The target is the ethyl tert-butyl ether degradation protein EthD from Gammaproteobacteria.

Target sequence: MNEYVLVVYSNPAPGLEQEYNDWYNNQHLKDVLAQPGYISARRFKLTDFKLDEAMPDPSHQYVAFYNMVTDDPEKALNDMKTRVETGVIGLTEAMAPDFLAFCYAAASPMAYE

Starting nanobody (VHH) sequence, numbered sequentially: QVQLQESGGGLVQAGGSLRLSCAKSGRNLAILGWGWFRQAPGKEREFVAAISEYNGRTNYADSVKGRFTILRDKGMNTAYLQMNSLEPEDTAVYYCAARYFSFSGIGEDYFWGQGTQVTVSS

Structure prediction before any mutation:
Amino acid sequence: MNEYVLVVYSNPAPGLEQEYNDWYNNQHLKDVLAQPGYISARRFKLTDFKLDEAMPDPSHQYVAFYNMVTDDPEKALNDMKTRVETGVIGLTEAMAPDFLAFCYAAASPMAYE
Amino acid sequence: QVQLQESGGGLVQAGGSLRLSCAKSGRNLAILGWGWFRQAPGKEREFVAAISEYNGRTNYADSVKGRFTILRDKGMNTAYLQMNSLEPEDTAVYYCAARYFSFSGIGEDYFWGQGTQVTVSS
């Protein structure tokens, strides 16, 4: 059984940031975590802090990390896609449609300080 | 394939009421929100009302605010437009629209109904 992370970049729709965050924090994270293989999640908001001013500006203000443990990541992703498209996992108009989602496999064990 | 079918239009006296219905059938796609639009003869289609499927947040054109109410039956593929205190200026073909999400469609697309005639006589 392998470890993966689903990384989702998104923006609120204009003028709807509070509704977007309320939906994400109070419903969407829970809806995703109810799906098999998705074990934990946390959202982050982009800050003004940069490693270097030459770094390009990102296009999305928020990112969600979903930790996945599954022996079939393709099925886990396809099932998620179907549940979103059929409304079993409800989305909101408060989320802009330009979101991006990427699935990465663990390339190392967890490192500690 | 997704279809939207409006019903409830007709002829009504000024000051009267009508309730329009919109039913979605066909492919099981998630609806993000519903809208009603209208087009009077010789005019462009104009926005009337919208409702979010998720939380029922509504938005109305100023010309109908306080007189019209958009409703949806959450998860039941149905939306409504309750029209009260109708005026001759409300005469138009009324169209139901639904916003849906598909990963293949790069964001959001709309379905449109065929329209239903509402005629308000003085």

All structures and binding changes described here are computational predictions, not experimental observations.

## Variant 1: G107E

Introduced into this binder, G107E is predicted to be neutral for binding. In CDR3, G107 only grazes target P97, and the glutamate forms no stable contact, so its added charge appears to go unused. The starting design remains the parent sequence, on which the next variant is built.

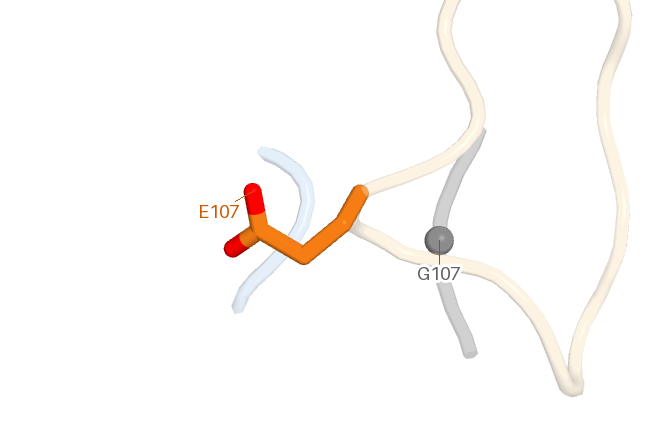
G107E, with the old binder overlaid on the new pose and no target residue near enough to draw; close-ups show old side chains in gray, new ones in orange and target residues in blue. Each close-up shows one of several predicted models, with close polar atoms joined by dashes; the text goes by what most predictions agree on, which may be fewer bonds.

## Variant 2: L32V

The L32V variant's affinity is estimated to be lower than that of the parent sequence. L32 in CDR1 rests against target L91 and E93. The shorter valine may fill this space less well in this background, but the variant cannot be placed reliably on the target, leaving the cause uncertain. Leucine is retained.

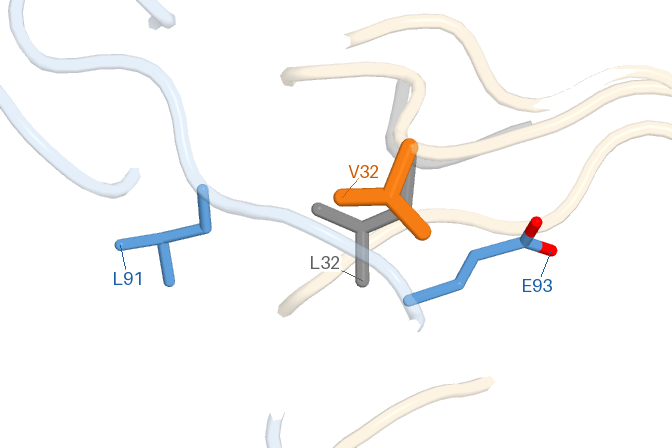
L32V beside target L91 and E93.

## Variant 3: R99Y

The computed outcome of R99Y is a loss of target engagement. R99 in CDR3 lies against target E93 and forms a salt bridge with it, which an uncharged tyrosine cannot do. Losing that pairing is a plausible cause, although the variant's binding geometry is unresolved. The substitution is dropped.

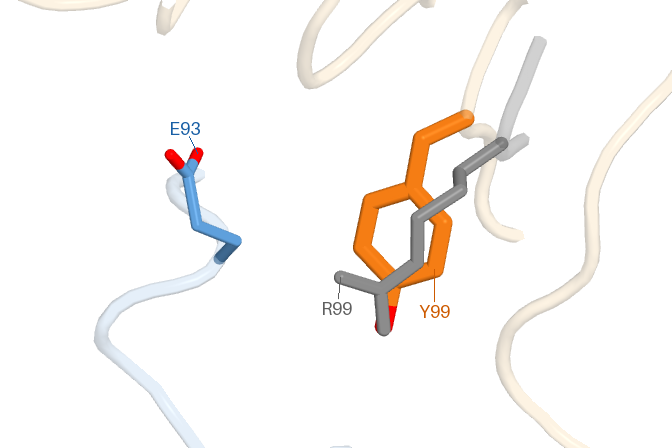
R99Y beside target E93.

## Variant 4: R57H/S102R

The predicted verdict on R57H/S102R is reduced binding. R57 in CDR2 contacts target L16 and forms a salt bridge with E19, whereas S102 in CDR3 only brushes target E85. Histidine, shorter and mostly neutral, would probably weaken the ion pair. With no dependable model of this complex and two simultaneous changes, however, the loss cannot be assigned. Neither is kept.

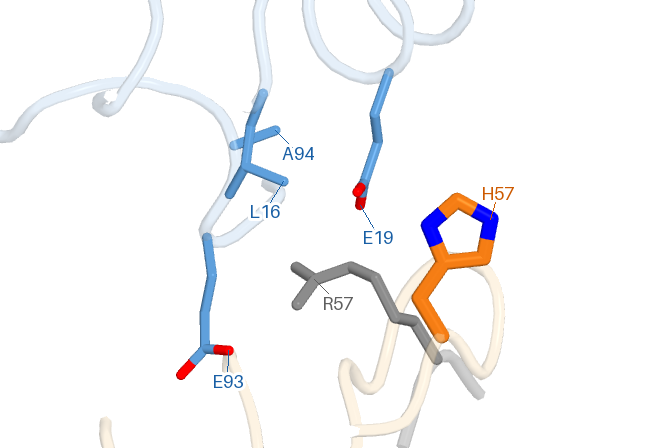
R57H with target L16, E19, E93 and A94.

## Variant 5: E108Y

In this binder, E108Y is predicted to improve binding. E108 in CDR3 makes only marginal contact with target P97. Tyrosine packs against target E93 and P97 and hydrogen bonds to the backbone of T92 and M95. Its ring probably supplies a packing surface while positioning the hydroxyl, and removing a negative charge near target E93 may also help. This variant becomes the parent sequence.

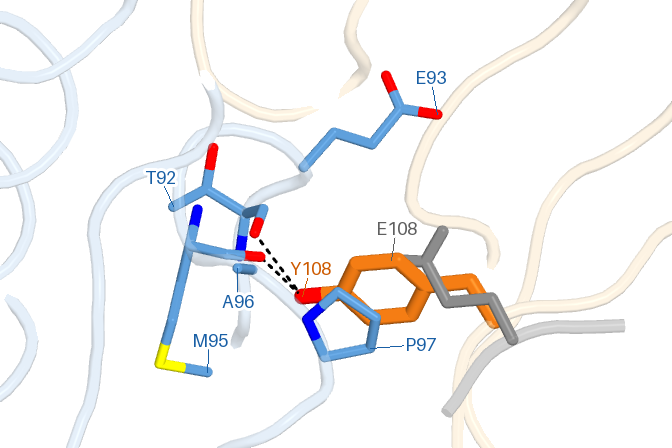
E108Y with target T92, E93, M95, A96 and P97.

## Variant 6: Y108D

The estimated affinity of Y108D falls below that of the parent sequence. Aspartate holds no persistent contact, giving up the tyrosine's packing against target E93 and P97 and its hydrogen bonds to the T92 and M95 backbone. A short, acidic side chain seems poorly matched to a loop that already carries a glutamate. Y108 stays.

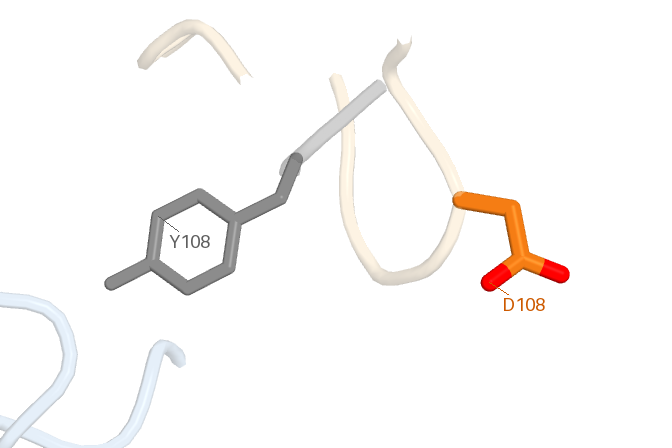
Y108D, with the old binder overlaid on the new pose and no target residue within drawing range.

## Variant 7: S102N/F103S

For S102N/F103S, the modelled outcome is a large loss of engagement. F103 in CDR3 lies against target K81, V84, E85 and F99, and its backbone hydrogen bonds to E85. Serine leaves only a glancing contact with E85, while N102 loses the faint one that S102 had. Removal of the aromatic ring is the likelier cause, though the pair does not isolate it. Both substitutions are discarded.

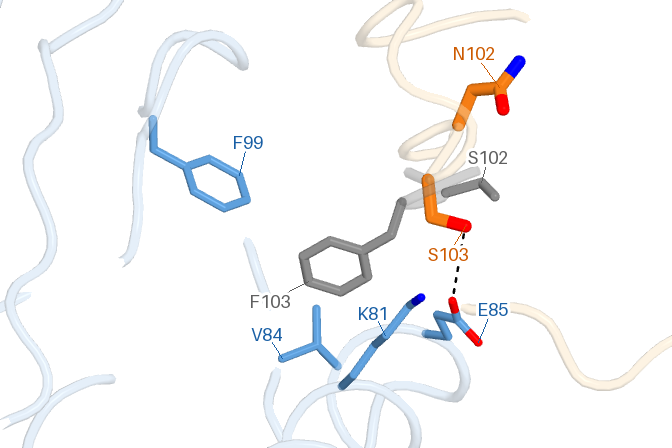
S102N/F103S with target K81, V84, E85 and F99.

## Variant 8: Y54Q

The computed verdict on Y54Q is essentially unchanged binding. Y54 in CDR2 packs against target W23, Q27 and T92. Glutamine preserves the contacts with W23 and T92 and hydrogen bonds to Q27, suggesting that a polar interaction can compensate for the missing ring. The parent sequence keeps its tyrosine.

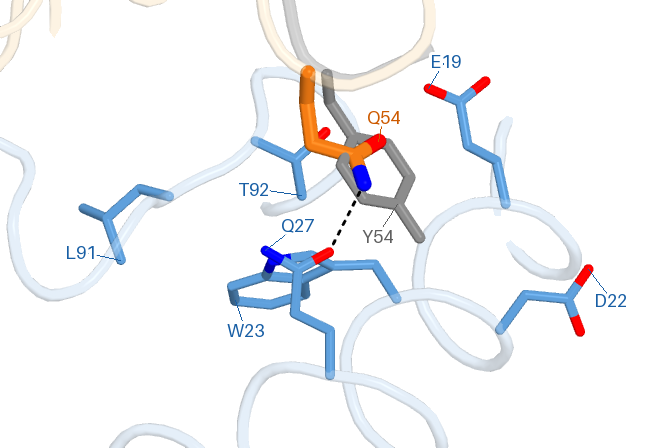
Y54Q with target E19, D22, W23, Q27, L91 and T92.

## Variant 9: Y108I

Introduced into the parent sequence, Y108I is a major setback for predicted binding. Isoleucine still reaches target P97 but loses the E93 contact and the hydrogen bonds to the T92 and M95 backbone. Binder F101 also shifts from target V84 to P97. Hydrophobicity alone thus seems insufficient at position 108, where tyrosine offers both reach and a hydroxyl. Y108 is retained.

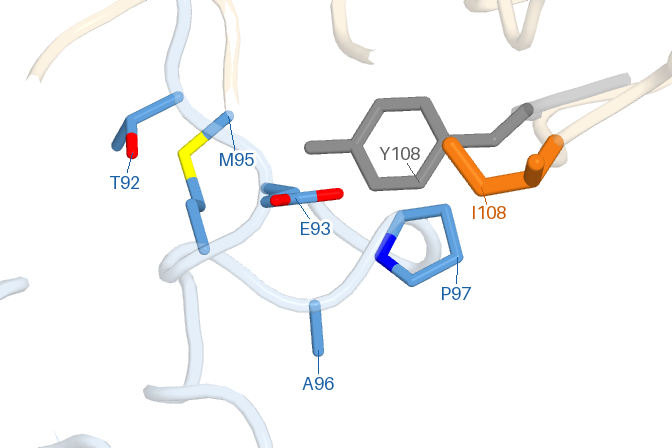
Y108I with target T92, E93, M95, A96 and P97.

## Variant 10: L29V

The L29V variant's affinity is estimated to exceed that of the parent sequence. L29 in CDR1 packs against target E85, which the smaller valine scarcely reaches. Elsewhere, binder F101 exchanges target V84 for P97, and the backbone of binder F103 loses its hydrogen bond to E85. These contacts do not readily explain the gain. L29V is carried forward.

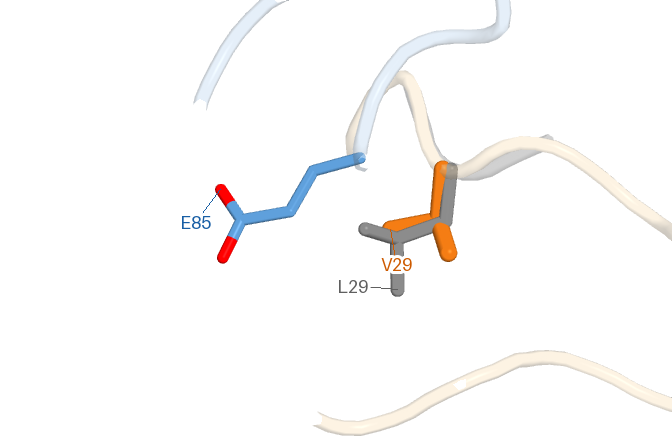
L29V beside target E85.

## Variant 11: A30N

The predicted outcome of A30N is improved engagement. A30 in CDR1 touches target T86 and shares a backbone-to-backbone hydrogen bond with E85. Asparagine keeps that bond, adds hydrogen bonds to the backbone of target V84, I89 and L91, and packs against G87, G90 and L91. Its amide, both donor and acceptor, appears well suited to the exposed main chain where the target helix gives way to a loop.

Binder L32, Y54 and N55 also gain interactions with target T92, W23 and E19, respectively, while binder R99, F101 and Y108 lose some with target E93, P97 and T92. A30N joins the parent sequence.

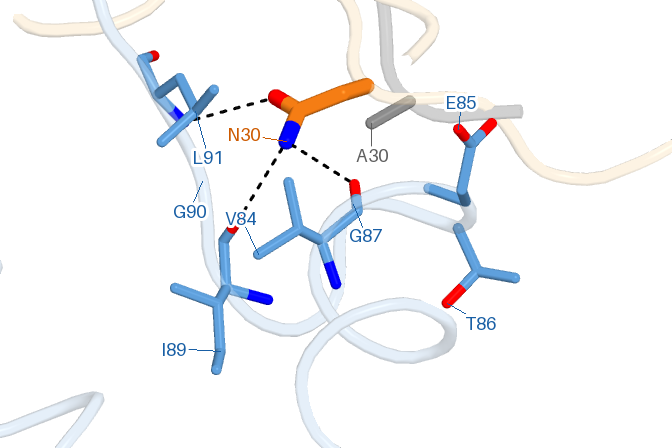
A30N with target V84, E85, T86, G87, I89, G90 and L91.

## Variant 12: Y54W

The verdict on Y54W is little change in modelled binding. Tryptophan maintains packing against target W23, Q27 and T92, but lacks the tyrosine's contact with E19 and its hydrogen bonds to D22 and the W23 backbone. Together with Y54Q, this suggests that the position tolerates different side chains that cover target W23 and T92. The substitution is not adopted.

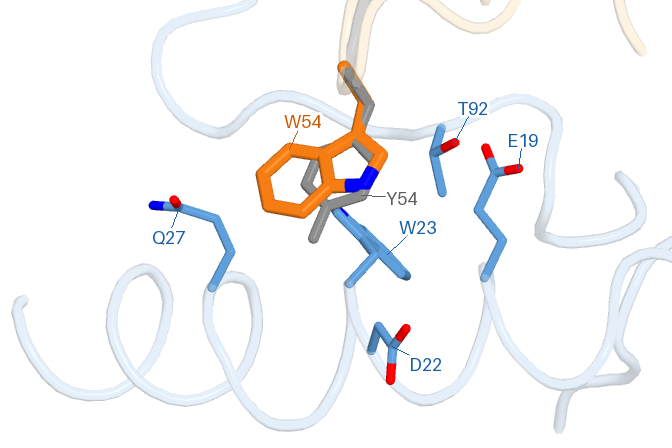
Y54W with target E19, D22, W23, Q27 and T92.

## Variant 13: N55R/F103L

In this binder, N55R/F103L is expected to set binding back. In CDR2, N55 packs against and hydrogen bonds to target E19, whereas arginine forms a salt bridge with D22. In CDR3, L103 retains target K81 and E85 but loses V84, F99 and the backbone hydrogen bond to E85. Binder S102 also loses its hydrogen bond to E85, while binder S52 and Y108 gain interactions with target E93 and T92, respectively. Reduced hydrophobic coverage or the lost E19 contact could be responsible. Neither substitution is kept.

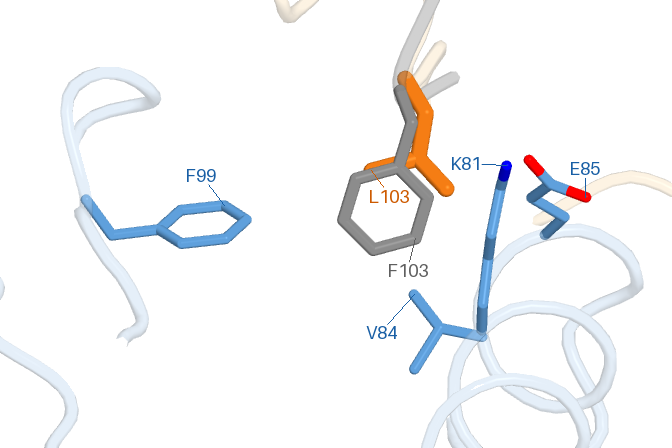
F103L with target K81, V84, E85 and F99.

## Variant 14: N28Q/N55H

The N28Q/N55H variant has a lower estimated affinity than the parent sequence. Q28 in CDR1 contacts target T86, as N28 does. H55 stays against target E19, now hydrogen bonding to its backbone and to D22, but neighbouring binder Y54 loses its E19 contact and its bonds to D22 and the W23 backbone. Histidine may compete with the tyrosine, although an effect of N28Q cannot be excluded. Both asparagines remain.

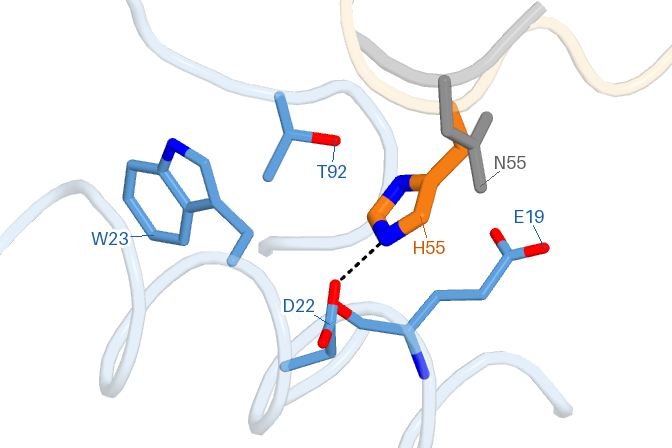
N55H with target E19, D22, W23 and T92.

## Variant 15: N30A/Y108E

The computed outcome of N30A/Y108E is a large loss of engagement. Both positions revert to their starting residues. Alanine keeps the main-chain bond with target E85 but cannot reproduce the amide's bonds to V84, I89 and L91. Glutamate loses the tyrosine's hold on target E93, M95 and P97. The result agrees with the separate gains from A30N and E108Y, and both are retained.

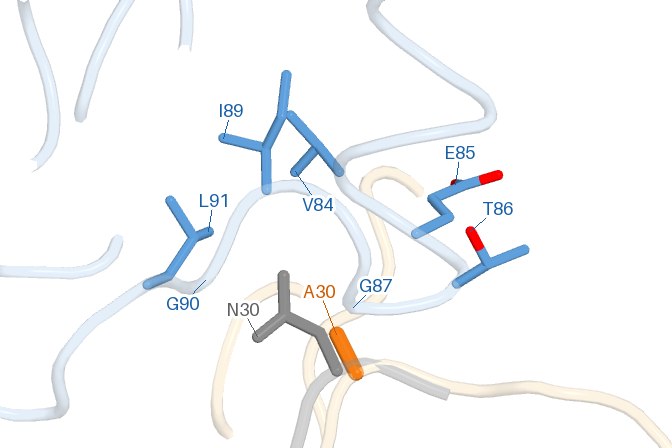
N30A with target V84, E85, T86, G87, I89, G90 and L91.

## Variant 16: V29Q

For V29Q, the predicted verdict is weaker binding. Both side chains merely skim target E85, T86 and G87, and binder N55 loses its packing against target E19. The local contacts offer no explanation; compact valine may support the CDR1 conformation better than either leucine or glutamine. V29 stays.

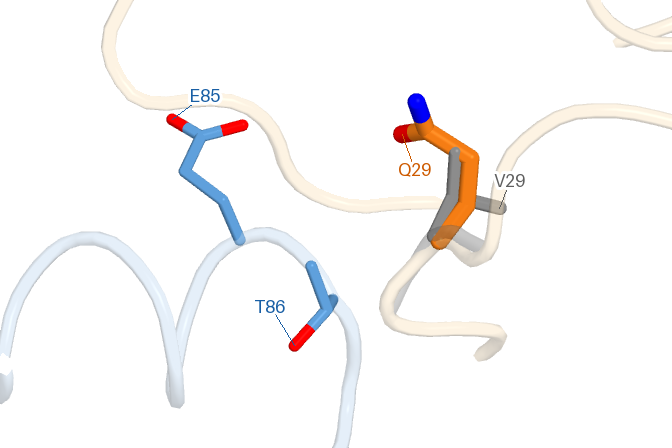
V29Q beside target E85 and T86.

## Variant 17: S104P

Placed in the parent sequence, S104P is a predicted setback for binding. S104 in CDR3 lightly touches target E85, and proline makes no lasting contact. So small a difference hardly accounts for the result, and proline may instead constrain the backbone unfavorably next to binder F103. Serine is retained.

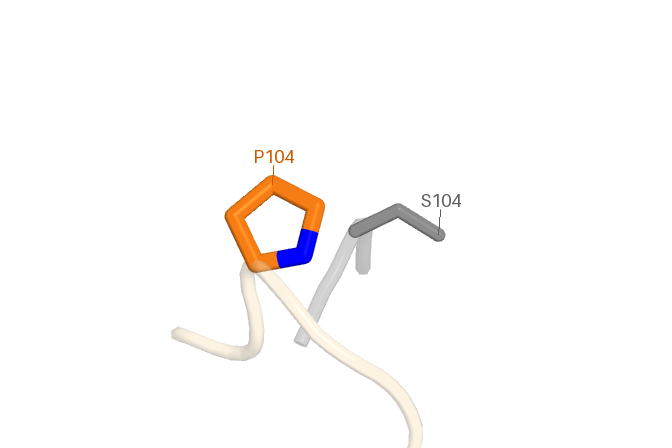
S104P, with no target residue near enough to be shown.

## Variant 18: R57P

The affinity of R57P is estimated to be below that of the parent sequence. R57 now forms salt bridges with both target E19 and E93 while lying against L16. Proline loses all of these, and binder Y54 loses interactions with target E19, W23 and T92. This acidic patch appears to favor a long, positive side chain, though proline may also distort CDR2. R57 is kept.

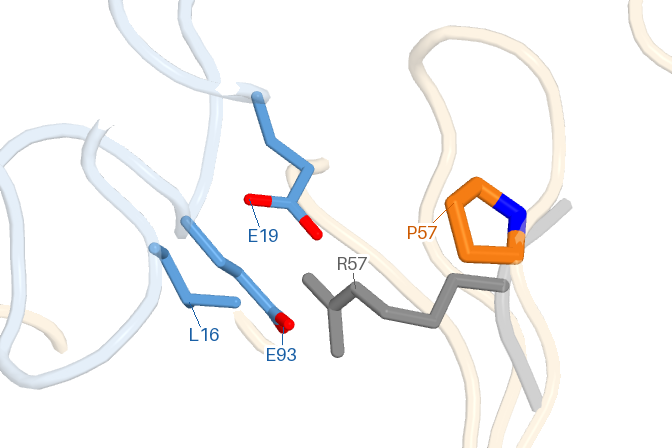
R57P with target L16, E19 and E93.

## Variant 19: L32V/G105P

The modelled outcome of L32V/G105P is an improvement in engagement. V32 preserves the leucine's contacts with target L91, T92 and E93, and CDR3 position 105 has no stable contact as either glycine or proline. Binder I106 gains packing against target F99 and binder Y108 regains its bond to the T92 backbone, while binder S102 and F103 lose hydrogen bonds to target E85.

Proline may stiffen CDR3 in a useful conformation. However, L32V alone is unfavorable in the starting background and neither substitution is tested singly in this one, so the credit cannot be assigned. Both are carried forward.

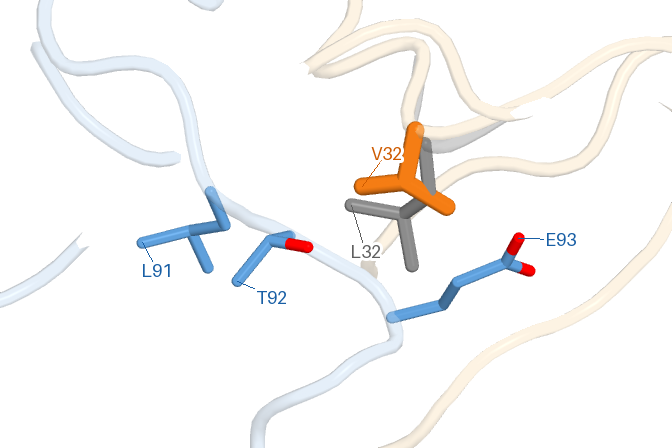
L32V with target L91, T92 and E93.

## Resulting design and target preferences

The best design is L29V/A30N/L32V/G105P/E108Y. It is predicted to bind far better than the starting nanobody, with a confidently modelled interface.

Final sequence: QVQLQESGGGLVQAGGSLRLSCAKSGRNVNIVGWGWFRQAPGKEREFVAAISEYNGRTNYADSVKGRFTILRDKGMNTAYLQMNSLEPEDTAVYYCAARYFSFSPIGYDYFWGQGTQVTVSS

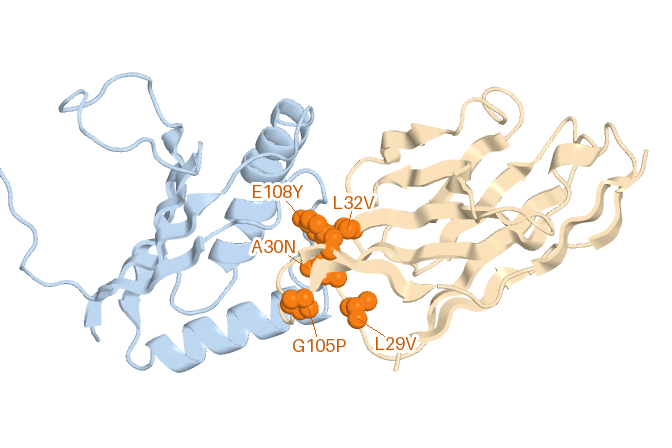
The final complex, with the target in pale blue, the binder in pale orange and side chains that differ from the start as orange spheres.

The predictions favor side chains that hydrogen bond to the target's backbone between V84 and M95 while packing against it. Asparagine at binder position 30 and tyrosine at 108 have the clearest support. Arginines at 57 and 99 complement the acidic patch formed by target E19 and E93. Binder V32, F101, F103 and I106 provide nonpolar cover around target V84, L91 and F99, although the case for an aromatic ring at 103, like that for asparagine at 55, rests on paired substitutions. Valine is preferred at 29, whereas 54 accepts tyrosine, glutamine or tryptophan.

The predictions disfavor acidic residues or isoleucine at binder position 108, alanine at 30, glutamine at 29 and loss of either arginine. Proline depends on its location: it is unfavorable at 57 and 104, but at 105 it accompanies a gain when paired with V32.